# Mutating a minibinder against an Exiguobacterium SMI1 / KNR4 family protein

The target is an SMI1 / KNR4 family protein from Exiguobacterium.

Target sequence: MEWILSKPLESEENIRDYEQKYGIELPSRLIALIREHNGGRPRPNVFDTRVTKERVAKSLLSFNPSSIDNIWDTTANMRQRLPHDYYPFMIDQFGNYICLYYDPLLDVPAVVFWDEEAQTEEEITSSFDEYLDVFYEPVI

Starting binder sequence: DEERELVREILAVALDPETRDSPPQRRKLRELNKRLPHSEVVKRVFRFVVNKADELADAPDREAVIEEIADAFAR

Backbone model:
């Protein structure tokens, strides 16, 4: 698993500030990934949801507020449209999001795909750690 | 043909440095994605542009590169 085109994180405080603002705990491996590869693009980058094959991840949302695809603006916009259980952390080429889903009945957040045009959710994995294992090289 | 023309349009939008990584670009890509929803060629083109956009956007003759790539996918 490689991450390319990362944008240096401007401040470690951005991660803590995000968690405090929304009252959540981000997965430890996501925090580590943000520290090393903020805004980075995964390689391989193809994954399946429960219902759709060959979805493509583009990049992590950046924790730098100045970035075009930053997590701050994205989360604020999403909370206007969705229950506050959803927290985006990746974007695809169409402007759909891969999100953490916080259910108070579960120990860790699940990972889901949010289709912006259809306004529908697709399950991916039960945890972020599992999500890092689902990427594969498609046949071209 | 319709499939080749769509592939060319996708490449032109995805590789345009003026709109790269912008909400207008993503909207256009969504509209193009609807036109031949069962084409495996079109699906492969969308994966290709995500992987290659930064590399190809600065190419000296982008129009010719787009045509060459469109021909390769249309085979």
């Amino acid at each position: 698993m490689e991450w390319i085109l990362s944008k240096p994180l401007e401040s470690e405080e951005n991660i803590r500030d995000y968690e405090q603002k929304y009252g959540i705990e981000l997965p430890s491996r996501l925090i580590a990934l943000i520290r090393e590869h903020n805004g980075g693009r995964p390689r391989p980058n193809v994954f399946d949801t429960r219902v759709t094959k060959e979805r493509v991840a583009k990049s992590l949302l950046s924790f730098n507020p100045s970035s075009i695809d930053n997590i701050w603006d994205t989360t604020a916009n999403m909370r206007q449209r969705l229950p506050h259980d959803y927290y985006p952390f990746m974007i695809d080429q169409f402007g759909n999001y891969i999100c953490l889903y916080y259910d108070p009945l579960l120990d860790v957040p699940a990972v889901v795909f949010w289709d912006e045009e259809a306004q529908t959710e697709e399950e991916i994995t039960s945890s972020f750690d599992e999500y890092l294992d689902v990427f594969y090289e498609p046949v071209i | 043909d319709e499939e080749r023309e769509l592939v060319r349009e996708i490449l032109a939008v995805a590789l345009d440095p003026e709109t790269r990584d912008s909400p207008p670009q993503r909207r256009k890509l969504r509209e193009l994605n609807k036109r031949l929803p069962h084409s495996e060629v079109v699906k492969r083109v969308f994966r290709f542009v995500v992987n290659k956009a930064d590399e190809l956007a600065d190419a000296p003759d982008r129009e010719a590169v787009i045509e060459e790539i469109a021909d390769a996918f249309a085979r």

All structures and outcomes here are computed predictions, and real binding may differ.

## Step 1: Histidine in place of Asp21

When histidine is introduced in place of Asp21 in the starting binder, our first baseline, predicted binding declines sharply. Asp21 sits in a loop and forms a salt bridge with the target's Lys58. Histidine cannot supply that negative charge, which may be why the mutant has no reliable modelled pose.

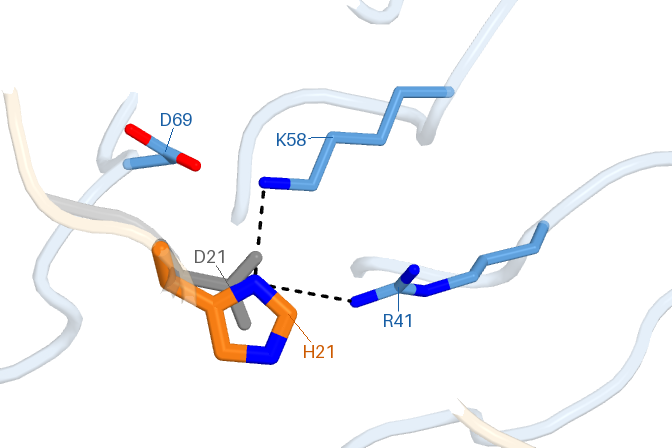
Histidine (orange) in place of Asp21 (gray), with target residues Arg41, Lys58 and Asp69 in blue. The close-ups each come from a single predicted structure, whose polar contacts are dashed; the text goes by what most predictions agree on, which may be fewer bonds.

## Step 2: Serine in place of Asp21

Following a mutation that puts serine in place of Asp21, the binder is expected to bind far less tightly than the baseline. Serine is small and can hydrogen bond, yet the pose is again uncertain. This points to the lost charge opposite the target's Lys58, more than bulk, as the shared problem. Asp21 stays.

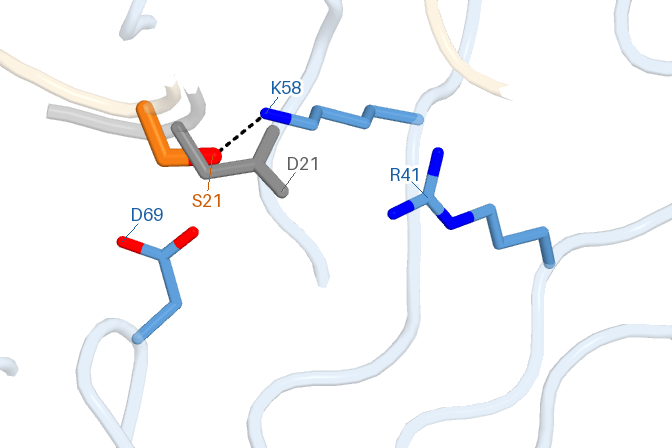
Serine in place of Asp21, with target Arg41, Lys58 and Asp69.

## Step 3: Valine, histidine and tyrosine in place of Arg26, Arg30 and Lys43

For valine in place of Arg26, histidine in place of Arg30 and tyrosine in place of Lys43, the predicted change in binding is a large decrease. In the baseline's second helix, Arg26 pairs with the target's Asp69 and lies against its Ile91, Gln93, Phe94 and Gly95. Arg30 rests on that same Phe94 and hydrogen bonds to its backbone. Lys43, in the third helix, only grazes the target's Glu54. The mutant cannot be placed with confidence, and no single mutation can be blamed. All are dropped.

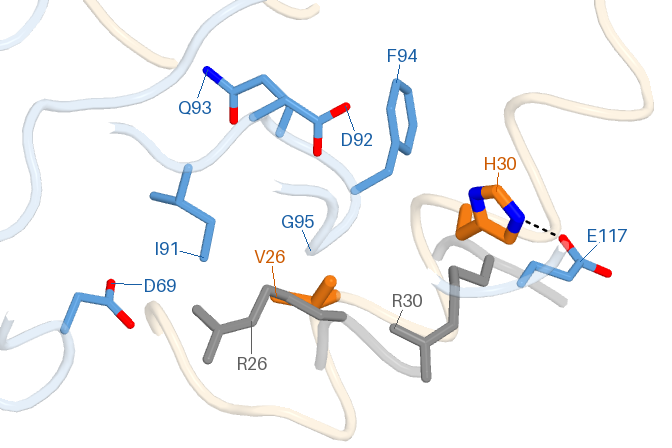
Valine and histidine in place of Arg26 and Arg30, with target residues including Asp69, Phe94 and Glu117.

## Step 4: Threonine, isoleucine and asparagine in place of Arg26, Leu29 and Arg47

When the baseline receives threonine in place of Arg26, isoleucine in place of Leu29 and asparagine in place of Arg47, predicted binding holds roughly steady. Thr26 loses the bridge to the target's Asp69 and touches only its Phe94. Ile29 keeps leucine's contact with target Phe94 and adds Gln93. In the third helix, Asn47 retains target Val56 but gives up Pro138 and a salt bridge to Glu54.

New backbone hydrogen bonds, from binder Phe46 to target Gln93 and from binder Asn51 to target Arg43, may offset these losses. The baseline stands.

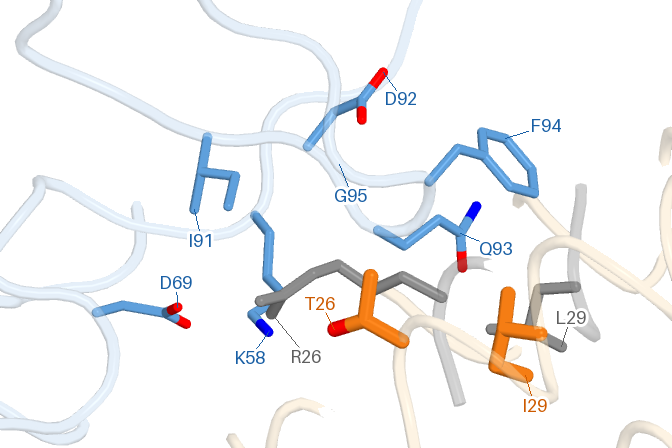
Threonine and isoleucine in place of Arg26 and Leu29, with target residues including Asp69, Gln93 and Phe94.

## Step 5: Tryptophan, histidine and isoleucine in place of Asp21, Lys34 and Lys43

With tryptophan in place of Asp21, histidine in place of Lys34 and isoleucine in place of Lys43, the binder is expected to bind much less tightly. The charged partners of the target's Lys58 and Glu117 disappear together, and no dependable pose emerges. Losing Asp21 could be enough, judging by the single mutations there. None is kept.

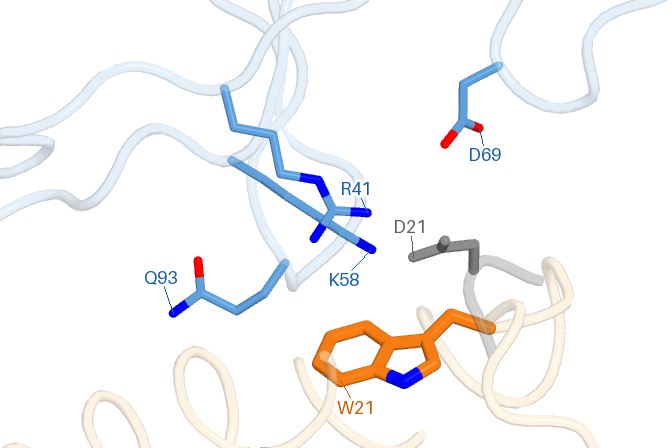
Tryptophan in place of Asp21, overlaid on the baseline pose, with target Arg41, Lys58, Asp69 and Gln93.

## Step 6: Glycine in place of Lys34

The computed effect of glycine in place of Lys34 is a decrease in binding. Lys34 reaches from the second helix to form a salt bridge with the target's Glu117, whereas glycine makes no lasting contact. Both the missing charge and glycine's tendency to loosen helices could contribute. Lys34 stays.

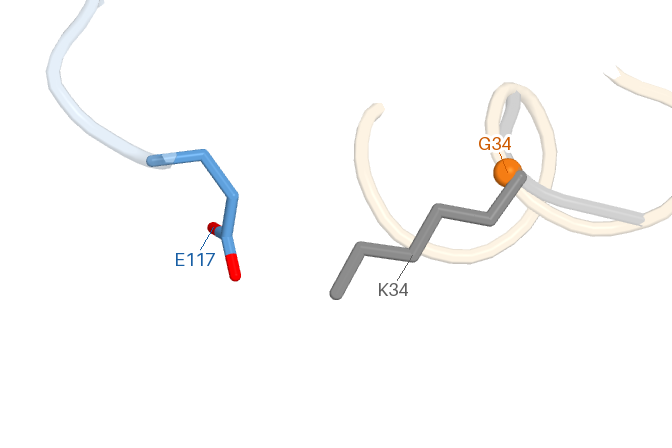
Glycine in place of Lys34, with target Glu117.

## Step 7: Valine, tyrosine and glutamate in place of Asp21, Arg44 and Arg47

When valine is introduced in place of Asp21, tyrosine in place of Arg44 and glutamate in place of Arg47, predicted binding falls steeply. Arg44 only brushes the target's Ile140, but Arg47 pairs with its Glu54, which a glutamate would probably repel. With the pose unresolved and Asp21 also gone, we cannot isolate the cost of that charge reversal. The baseline is unchanged.

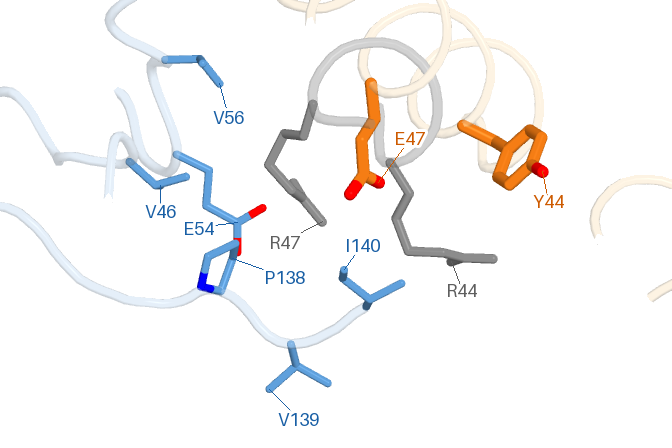
Glutamate and tyrosine in place of Arg47 and Arg44, overlaid on the baseline pose, with target residues including Glu54, Val56, Pro138 and Ile140.

## Step 8: Leucine in place of Arg26

Following the introduction of leucine in place of Arg26, the binder is expected to bind about as tightly as the baseline. Leucine still lies against the target's Ile91, Phe94 and Gly95. It forfeits the bridge to target Asp69 but also removes a positive charge beside target Lys58, while binder Lys43 gains a bridge to target Glu54. These effects may roughly cancel, and Arg26 is retained.

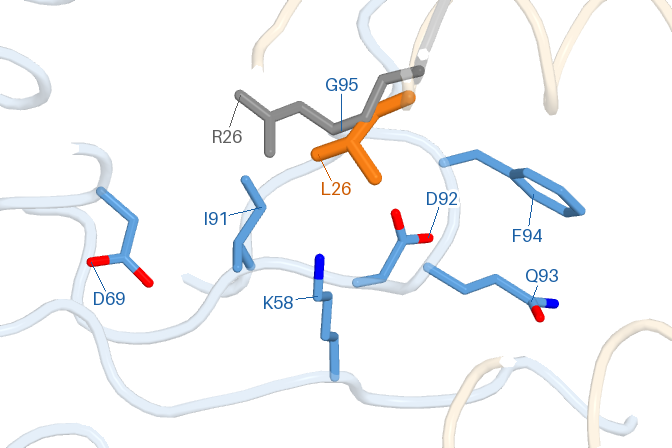
Leucine in place of Arg26, with target residues including Lys58, Asp69, Ile91 and Phe94.

## Step 9: Phenylalanine in place of Arg30

For phenylalanine in place of Arg30, the prediction is a decrease in binding. A ring could in principle pack against the target's Phe94, but it cannot donate arginine's hydrogen bond to that residue's backbone. This is a plausible cause, though the mutant's pose is too uncertain to confirm it. Arg30 stays.

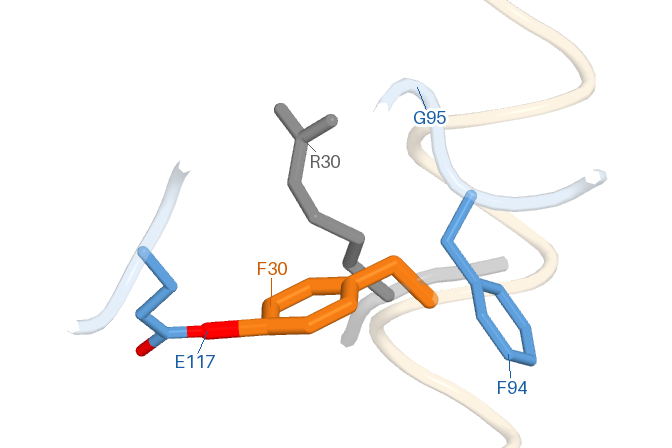
Phenylalanine in place of Arg30, with target Phe94, Gly95 and Glu117.

## Step 10: Tyrosine in place of Asn33

When tyrosine is put in place of Asn33, modelled binding declines greatly. Asn33 is another second-helix residue resting against the target's Phe94. The much larger tyrosine may not fit there, which would account for the lack of a convincing pose. It is not kept.

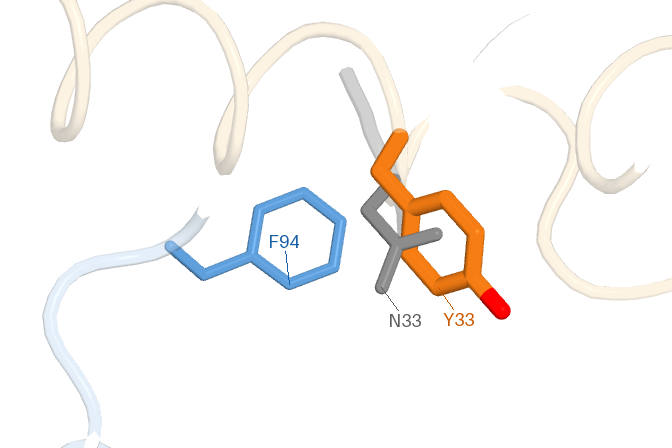
Tyrosine in place of Asn33, with target Phe94.

## Step 11: Arginine in place of Val50

With arginine in place of Val50, the binder is expected to bind less tightly. Val50, in the third helix, nestles among the target's Val56, Lys58 and Gln93. Arginine yields no trustworthy pose, perhaps because it crowds this site and brings a positive charge near that lysine. Val50 stays.

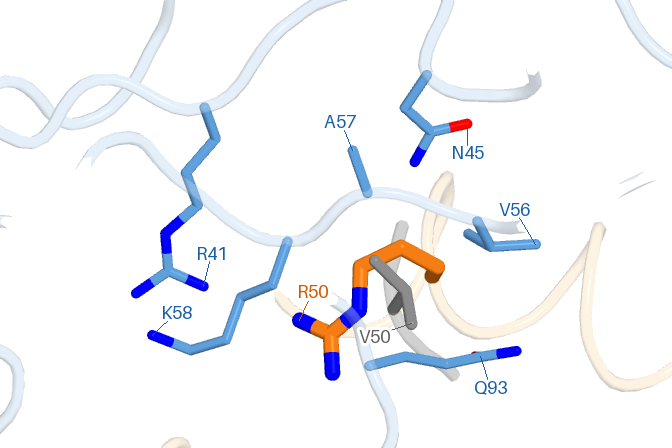
Arginine in place of Val50, with target residues including Val56, Lys58 and Gln93.

## Step 12: Glycine in place of Gln25

The predicted change in binding for glycine in place of Gln25 is an increase, and this mutant becomes the baseline. Neither residue makes a stable target contact from this second-helix position. Elsewhere, binder Phe46 gains a backbone hydrogen bond to target Gln93, so glycine may let the binder settle differently. That bond also appears in step 4 without a net gain, so it is at most a partial explanation.

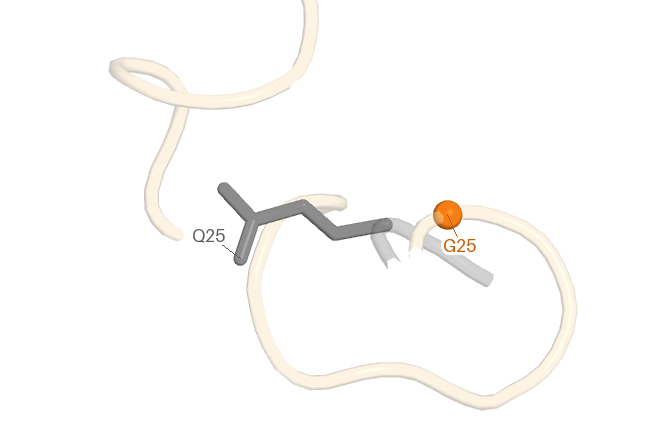
Glycine in place of Gln25, with no target residue near enough to draw.

## Step 13: Histidine in place of Arg26

When histidine is introduced in place of Arg26 in the Gly25 baseline, predicted binding declines. Histidine hydrogen bonds to the target's Lys58 and extends the packing from its Phe94 to Ile91, Gln93 and Gly95. Binder Asp21 also gains a salt bridge to target Arg41. However, the bridge to target Asp69 and the bond from binder Phe46 to target Gln93 vanish. Threonine and leucine tolerate losing that bridge in the earlier baseline, so the contacts give no clear explanation. Arg26 stays.

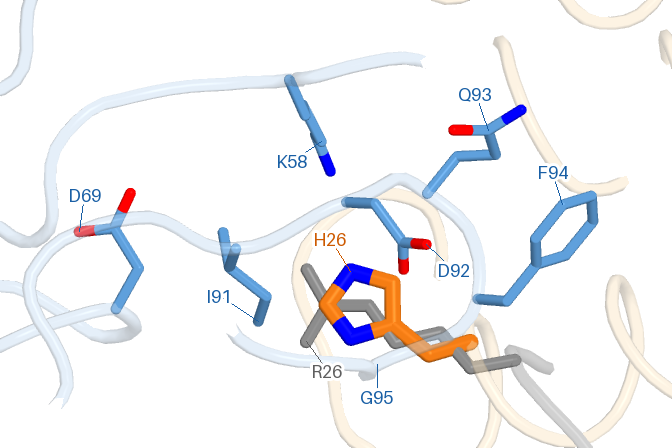
Histidine in place of Arg26, with target residues including Lys58, Asp69, Gln93 and Phe94.

## Step 14: Alanine, histidine and leucine in place of Glu2, Arg26 and Phe46

Following mutations that put alanine in place of Glu2, histidine in place of Arg26 and leucine in place of Phe46, the binder is expected to bind far less tightly. Position 2, in the first helix, has no consistent target contact either way. His26 again trades the bridge to target Asp69 for a hydrogen bond to target Lys58. Leu46, in the third helix, still touches target Phe94 but lacks the backbone bond to target Gln93.

The drop exceeds that for histidine alone. Losing the Phe46 ring is the likelier additional cause, although Ala2 cannot be excluded. None is carried forward.

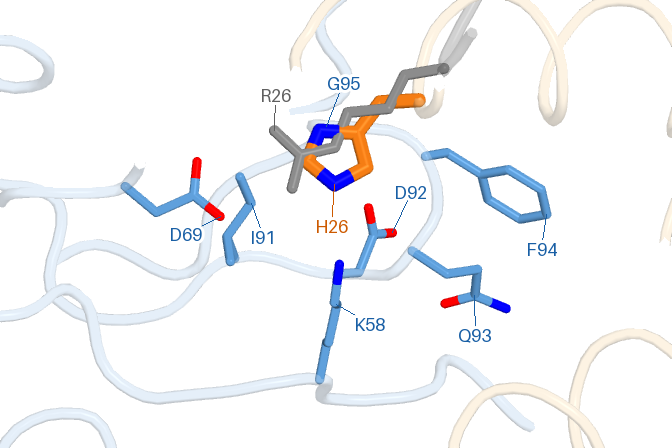
Histidine in place of Arg26 in the triple mutant, with target residues including Lys58, Asp69 and Phe94.

## Step 15: Leucine in place of Val50

For leucine in place of Val50, the computed result is a large decrease in binding. Leucine is hydrophobic like valine and only one carbon larger, yet the complex no longer models reliably. Taken with the arginine result, this suggests little spare room among the target's Val56, Lys58 and Gln93. Val50 stays.

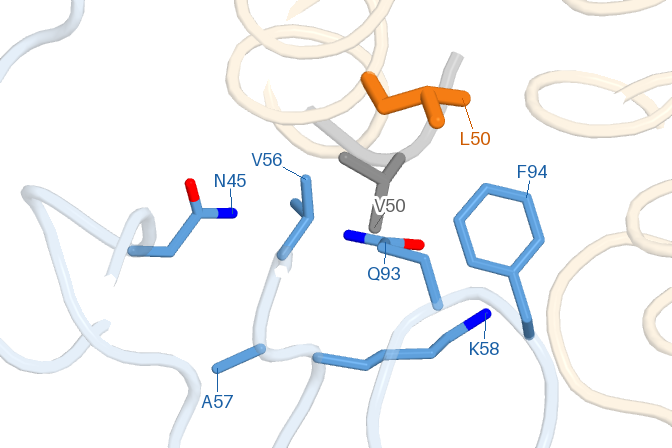
Leucine in place of Val50, with target residues including Val56, Lys58 and Gln93.

## Step 16: Histidine, lysine and glutamine in place of Lys52, Asp58 and Arg75

When the baseline receives histidine in place of its Lys52, lysine in place of its Asp58 and glutamine in place of its Arg75, predicted binding improves, and all three are kept. The first two lie in the third helix and the last ends the chain, and none holds a target contact before or after. Binder Glu40 moves near the like-charged target Glu54, and binder Asp54 loses contact with target Leu5. Neither shift explains the gain, and no one mutation can take the credit.

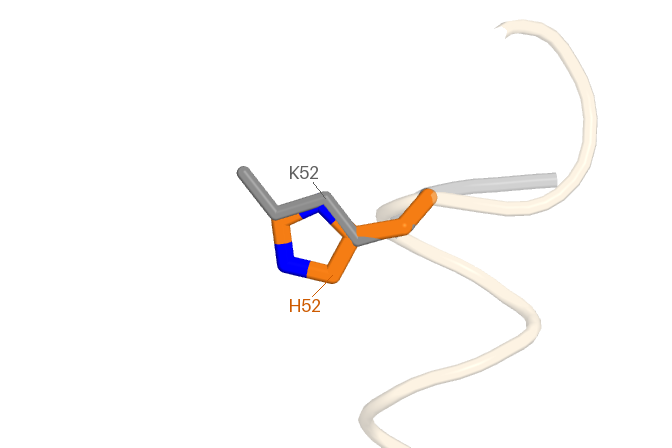
Histidine in place of Lys52, with no target residue near enough to draw.

## The final design: Gly25, His52, Lys58 and Gln75

The best design combines the mutations of steps 12 and 16. Its interface is modelled confidently, and its predicted binding is far better than that of the starting binder.

Final sequence: DEERELVREILAVALDPETRDSPPGRRKLRELNKRLPHSEVVKRVFRFVVNHADELAKAPDREAVIEEIADAFAQ

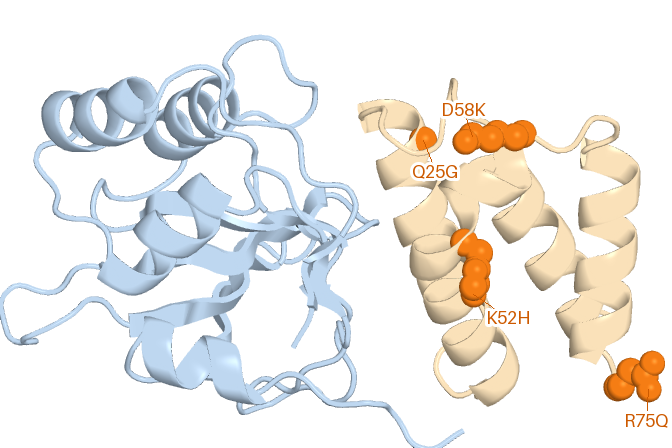
The final complex, with the target pale blue, the binder pale orange and side chains that differ from the start as orange spheres.

## What this target wants from a binder

The predictions favor surrounding the target's Phe94 with binder Arg26, Leu29, Arg30, Asn33 and Phe46. They prefer hydrogen-bonding arginine at 30, compact side chains at Asn33 and nearby Val50, and probably an aromatic ring at 46. Position 26 is more forgiving, accepting leucine, or threonine alongside other mutations.

Around this core, they favor complementary charges, above all acidic Asp21 facing target Lys58, and also basic Lys34 facing target Glu117. Binder Lys43 and Arg47 pair with target Glu54, and binder Asp54 with target Arg41, though none of these is tested alone.

The predictions argue against removing the charge at binder position 21 or 34, placing histidine at 26 or phenylalanine at 30, and enlarging 33 or 50. Both predicted gains leave the contacting side chains in place and change positions outside the interface.